# Reading a minibinder's interface with HicA

An arginine projects from a strand of the bacterial protein HicA, on a surface rich in positive charge. HicA is the target here, and the binder is a helical miniprotein of 94 residues. All structures and binding outcomes below are computed predictions, not experimental measurements.

Target sequence: MNKRHHKTLSDVYARPVSGSIKWGDIEALFIALGAEVHEREGSRIAVLLKGQKKIFHRPHPRPTTDKGAVNSIRVWLDSLGIRP

Starting binder: SIQEFYRSRLASYQQQMDAMELELEDAEDGRSRAEILRALARIFVDFRNLAREYANMLATNPDLAEERESIEGMVAWKQDVLDEADEELEKLER

Structure prediction before any mutation:
């Protein structure tokens, strides 16, 4: 993981919850953590990481990740032992 | 506390929605996909109703504005997901 990926991971854990994280940075973080990202129908993507699968929906038309999605990502990464 | 009650119930609905998304990954025909999508839509409606009730309760305490904003953001995000599911259902049920 490079410095940008570490920044994104820290932002996912930030309090108060960030509303400005670009979804592209989230996906880059997942890939840097060793995830496989597979496209599905519509906005769905399947993210396979550390033997677990989770389905996300890419935000559109906005490039930023809703705070609810950020919170969900934080909880999931925490359950996998991935923390800043 | 009443806040813990709402948080627990909302978390339960979120887990149910997540499970339906994973079931879609295993669905092998359009009829099965349509059934799962209809279940997902019904769970979302219940989630949205409870989330709105909780947000209204939180509005009476300005110290909880951050949590209210988070709940409202989650509802908006799930509304986009529901709209997409409705489009897919229309395609599958022609």
């Amino acid at each position: 993981m490079n410095k940008r990926h570490h920044k994104t991971l820290s932002d996912v854990y930030a309090r108060p919850v960030s509303g400005s994280i670009k979804w592209g940075d989230i996906e880059a973080l997942f890939i840097a953590l060793g995830a496989e990202v597979h496209e599905r129908e519509g906005s769905r993507i399947a993210v396979l990481l550390k033997g677990q699968k989770k389905i996300f929906h890419r935000p559109h038309p906005r490039p930023t990740t809703d705070k609810g999605a950020v919170n969900s990502i934080r909880v999931w990464l925490d359950s996998l032992g991935i923390r800043p | 506390s009443i806040q813990e009650f709402y948080r627990s119930r909302l978390a339960s609905y979120q887990q149910q929605m997540d499970a339906m998304e994973l079931e879609l990954e295993d669905a092998e025909d359009g009829r099965s996909r349509a059934e799962i999508l209809r279940a997902l839509a019904r769970i979302f409606v219940d989630f949205r109703n409870l989330a709105r009730e909780y947000a209204n309760m939180l509005a009476t305490n300005p110290d909880l504005a951050e949590e209210r904003e988070s709940i409202e953001g989650m509802v908006a995000w799930k509304q986009d997901v529901l709209d997409e599911a409705d489009e897919e259902l229309e395609k599958l049920e022609r």

Each candidate is made from, and compared with, the working design, meaning the best so far. Residues belong to the binder unless marked as the target's.

## E25L and E84Y

Are E25L and E84Y likely to reinforce the interaction?

Prediction: No, they likely undermine it severely. E25 forms salt bridges with target R40 and K53, and E84 hydrogen-bonds to target S43 and H57. The candidate cannot be placed reliably, plausibly because it lacks these acidic groups.

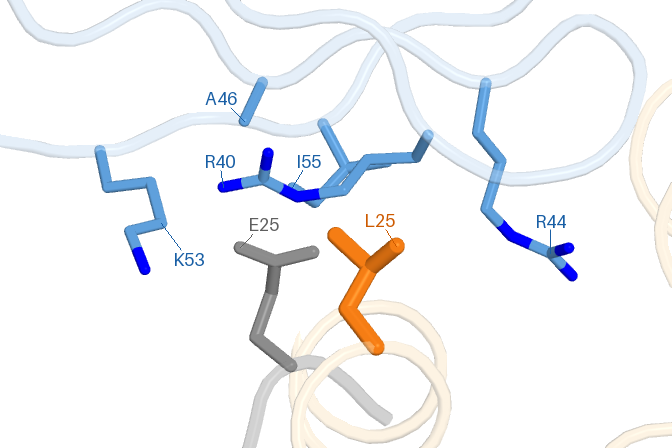
E25L laid onto the earlier pose, with the old side chain gray, the new one orange, and target R40, R44, A46, K53 and I55 blue. Each close-up shows one of several predicted models, with close polar atoms joined by dashes; the text goes by what most predictions agree on, which may be fewer bonds.

## E21S and E66N

Do E21S and E66N damage the interface?

Prediction: Yes, binding likely suffers greatly. E21 pairs with target R44 and hydrogen-bonds to target H57, while E66 rests on target P16. No dependable pose emerges; serine may be too short to replace E21.

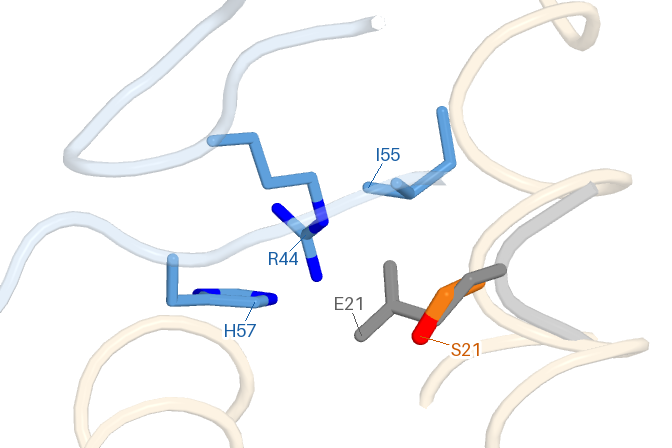
E21S laid onto the earlier pose, beside target R44, I55 and H57.

## E25D and E66D

Weaker or stronger: the binder with E25D and E66D?

Prediction: Stronger, and this becomes the working design. D25 keeps the salt bridges to target R40 and K53, while D66 lets go of target P16. D26 now pairs with target K53, and L22 reaches target I55. A shorter acid may let helix 1 settle better, though neither mutation is tested alone.

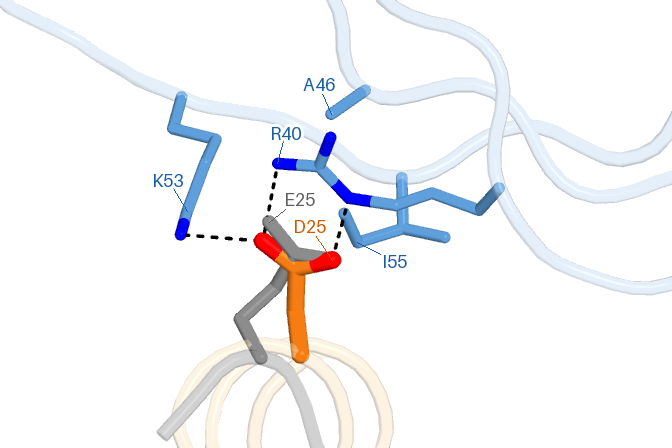
E25D beside target R40, A46, K53 and I55.

## E21D, V81F and E84D

What happens to binding with E21D, V81F and E84D?

Prediction: It decreases. F81 adds packing against target R44, but D21 loses its links to target R44 and H57, and D84 loses target G42 and S43. These positions seem to need glutamate's reach as well as its charge.

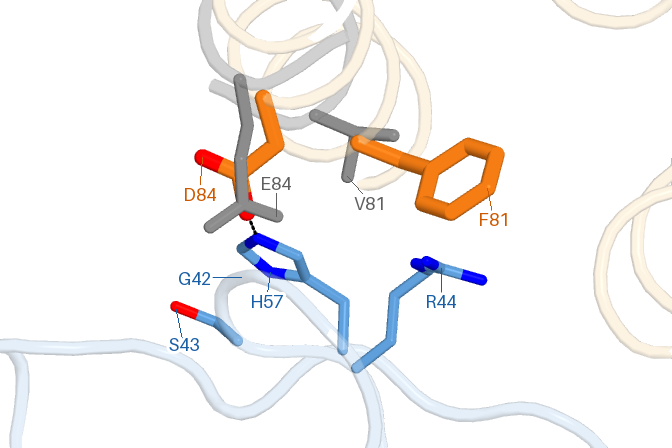
E84D and V81F beside target G42, S43, R44 and H57.

## L37I, L40F and V81L

Do L37I, L40F and V81L make a better binder than the working design?

Prediction: No, a poorer one. L81 still lies against target H57, but positions 37 and 40 stop grazing target R44. E21 also loses its polar links to target R44 and H57, which may outweigh a new bridge from D66 to target K67.

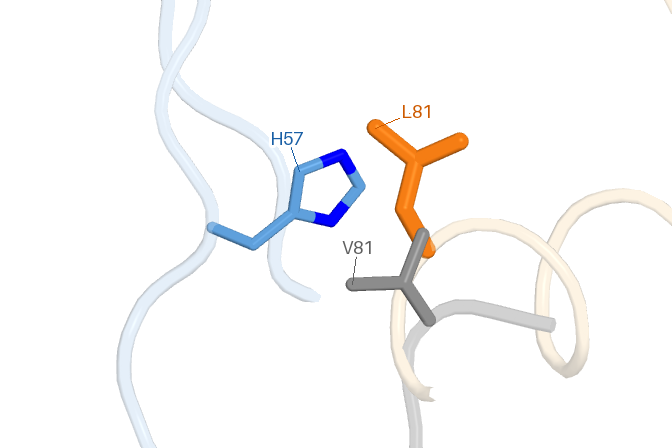
V81L beside target H57.

## E21P and D80N

Could E21P and D80N weaken the interaction?

Prediction: Yes, likely by a lot. D80 has no stable target partner, whereas E21 engages target R44, I55 and H57. Proline removes that acid and tends to disrupt helices, which may explain why no reliable complex appears.

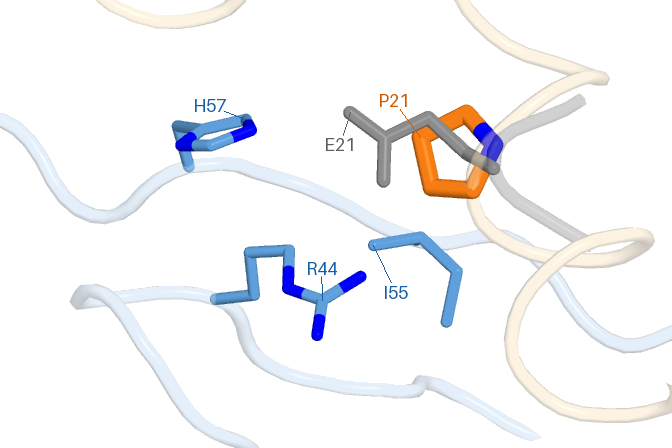
E21P beside target R44, I55 and H57.

## D26W, L37Y and E88R

Is the interaction likely to be reinforced by D26W, L37Y and E88R?

Prediction: No, it is likely much undermined. W26 forfeits the bridge to target K53, and Y37, like the leucine, only brushes target R44. Position 88 switches from target R44 to target E41, apparently too little compensation for the lost acids.

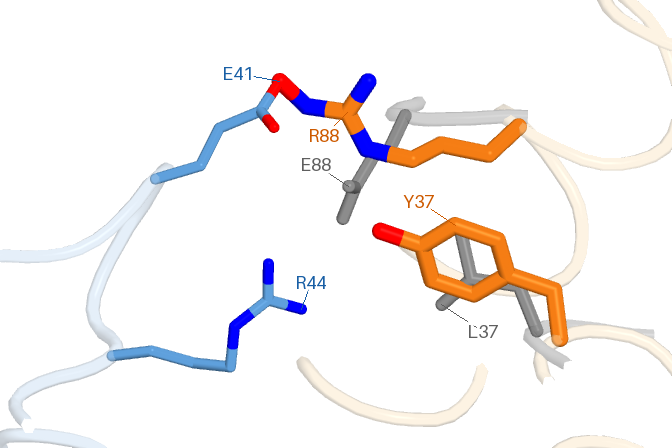
E88R and L37Y beside target E41 and R44.

## D80Y, V81I and K91R

Do D80Y, V81I and K91R damage the interface?

Prediction: No, they likely benefit binding greatly, and all three enter the working design. Previously idle positions engage: Y80 lies against target R44 and H57, and R91 pairs with target E41. I81 leaves target H57 and skims target R44, while W77 gains target W23 and P59. Aromatic rings suit the flat groups of arginine and histidine, but the credit cannot be divided among these mutations.

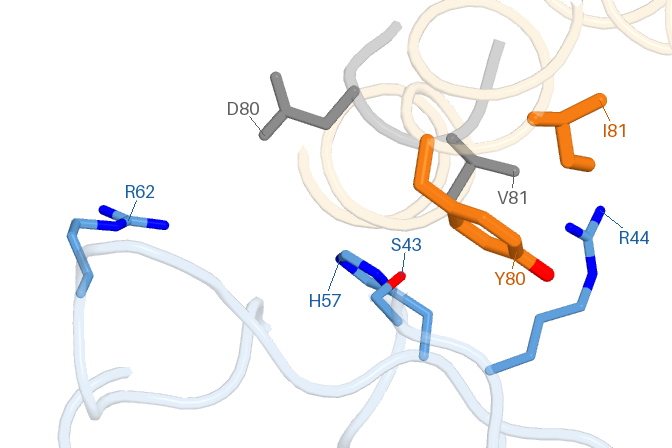
D80Y and V81I beside target S43, R44, H57 and R62.

## L22M, L37Y and E84D

Weaker or stronger: the binder with L22M, L37Y and E84D?

Prediction: Much weaker. Y37 gains a hydrogen bond to target E41, but M22 loses target I55. D84 keeps a bridge to target R44 yet drops the hydrogen bonds to target S43, again suggesting that length matters here.

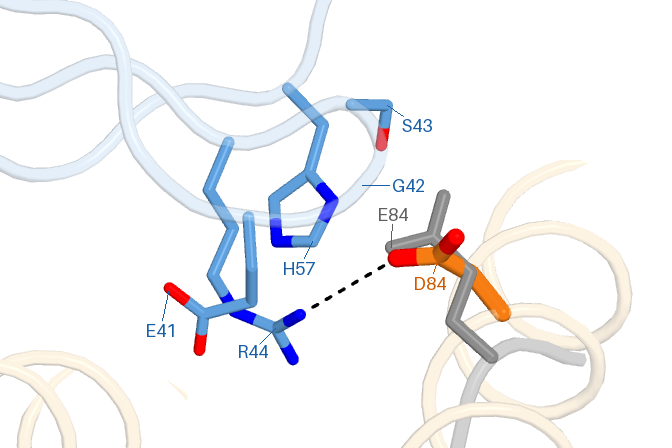
E84D beside target E41, G42, S43, R44 and H57.

## A39Q and E88I

What happens to binding with A39Q and E88I?

Prediction: It falls sharply. Position 39 has no lasting target contact either way. I88 trades the bridge to target R44 for packing against target E41, probably a poor setting for a hydrophobic side chain.

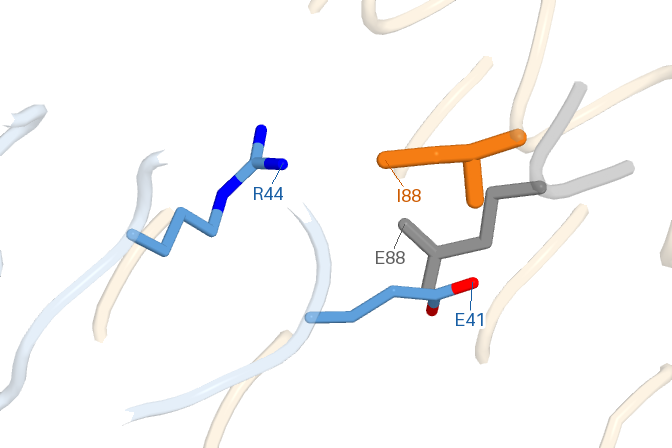
E88I beside target E41 and R44.

## M57I and M74Q

Is the candidate with M57I and M74Q the better binder?

Prediction: No, it is poorer. Position 57 stays off the interface, and Q74 touches target G68 as methionine does. The cost may be indirect, since E69 loses target K67 and W77 loses target W23 and T65.

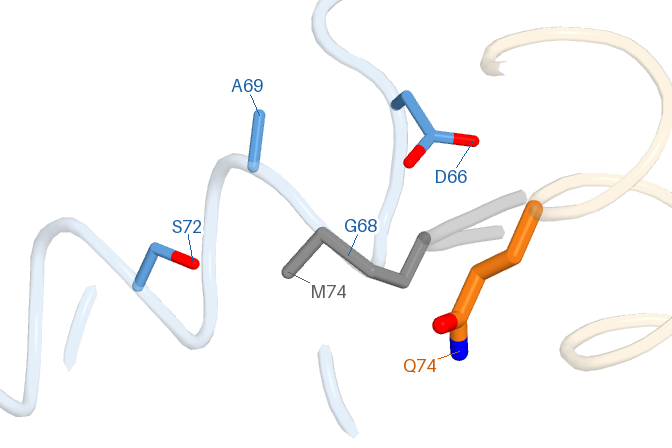
M74Q beside target D66, G68, A69 and S72.

## L22I, Y80L and E88R

Could L22I, Y80L and E88R weaken the interaction?

Prediction: Yes, likely severely. I22 loses target I55, and L80 gives up the ring's packing against target R44 and H57. R88 pairs with target E41 but may repel target R44, the glutamate's former partner.

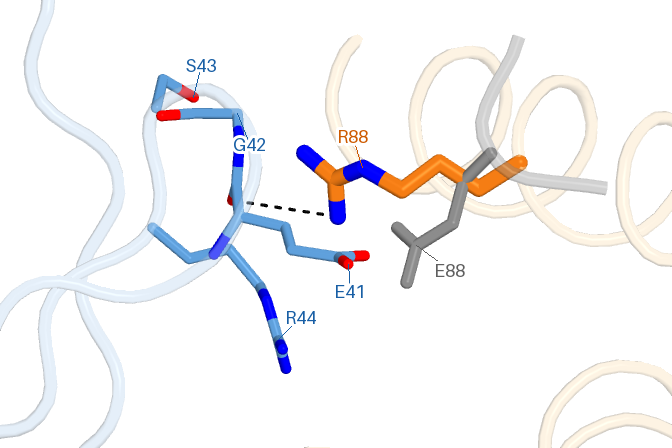
E88R beside target E41, G42, S43 and R44.

## F44Y and M74Q

Are F44Y and M74Q likely to reinforce the interaction?

Prediction: No, they likely undermine it. Y44 gains only glancing contact with target R44 and H57, and Q74 stays on target G68. W77 again parts from target W23 and T65, a possible cause.

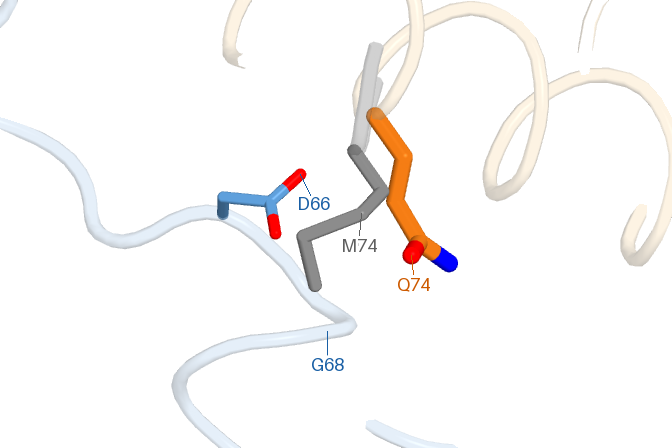
M74Q beside target D66 and G68, with the old binder laid onto the new pose.

## G73E and M74Q

Do G73E and M74Q damage the interface?

Prediction: Yes, binding likely suffers greatly. The binder shifts: position 73 grazes target S72 instead of target D66 and G68, and position 74 moves from target G68 to target H57. Glycine may allow a close approach that glutamate prevents.

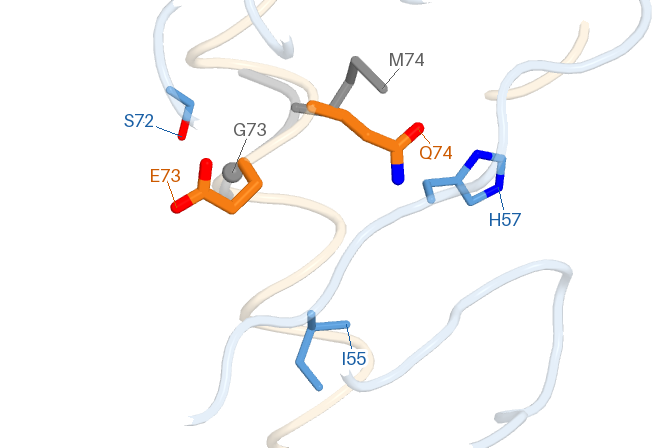
M74Q and G73E beside target I55, H57 and S72, with the old binder laid onto the new pose.

## S8G, R68Q and L89I

Weaker or stronger: the binder with S8G, R68Q and L89I?

Prediction: Much weaker. None of these positions steadily touches the target before or after, so their contacts do not explain the result. Elsewhere, L22, E69 and M74 lose target I55, K67 and G68, respectively.

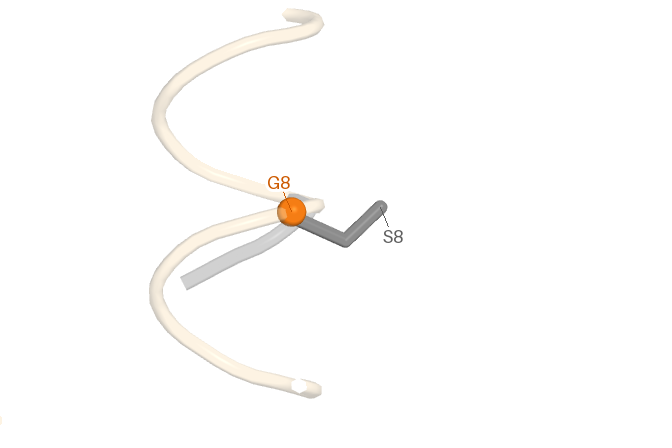
S8G, with the old binder laid onto the new pose and no target residue near enough to draw.

## L37M, E69M and I81M

What happens to binding with L37M, E69M and I81M?

Prediction: It drops steeply. In the working design, L37 and I81 skim target R44 and E69 pairs with target K67. Methionine cannot form that salt bridge, which may be part of why the candidate finds no convincing pose.

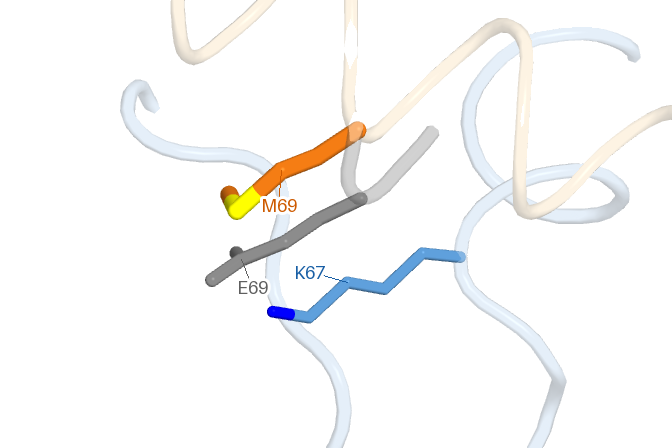
E69M beside target K67.

## L24M and L40F

Do L24M and L40F make a better binder?

Prediction: No, a far poorer one. L24 rests against target R44 and L40 lightly touches it. The replacements may disturb packing around that arginine, but without a trustworthy pose the cause is uncertain.

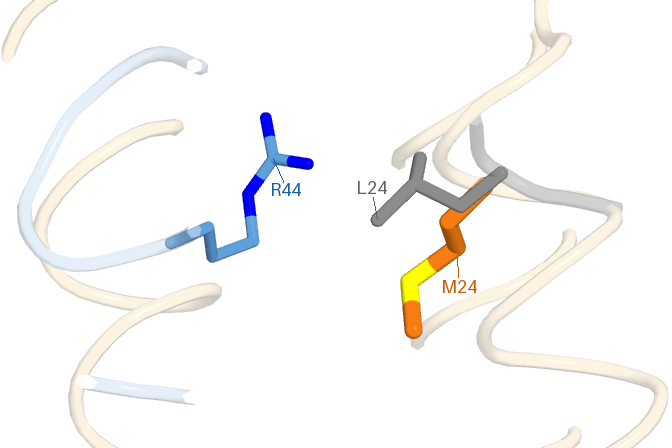
L24M beside target R44.

## The final design

The best design carries E25D, E66D, D80Y, V81I and K91R. It is predicted to bind far better than the start, with a confidently modelled interface.

Final binder: SIQEFYRSRLASYQQQMDAMELELDDAEDGRSRAEILRALARIFVDFRNLAREYANMLATNPDLADERESIEGMVAWKQYILDEADEELERLER

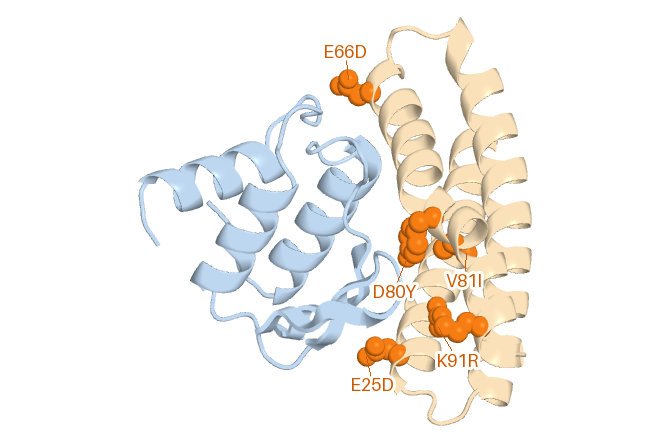
The final complex, with the target pale blue, the binder pale orange and side chains that differ from the start as orange spheres.

## What HicA wants from a binder

The predictions favor acids of suitable length facing the target's basic residues. On helix 1, that means D18 for target K54, E21 for target R44, D25 for target R40 and K53, and D26 for target K53. On helix 3, E69 meets target K67, E84 reaches target S43 and R44, and E88 also pairs with target R44. R91 supplies the opposite charge for target E41.

They also favor aromatic and hydrophobic packing: Y80 against target R44 and H57, W77 among target W23, H57, P59 and T65, L22 on target I55, L24 on target R44, and M74 on target G68.

The predictions disfavor candidates that remove the paired acids, shorten E21 or E84, put proline in helix 1, or place glutamine at position 74, especially alongside glutamate at 73. Even mutations away from the interface can lower predicted binding. Because every candidate combines mutations, each preference at a single position remains an inference.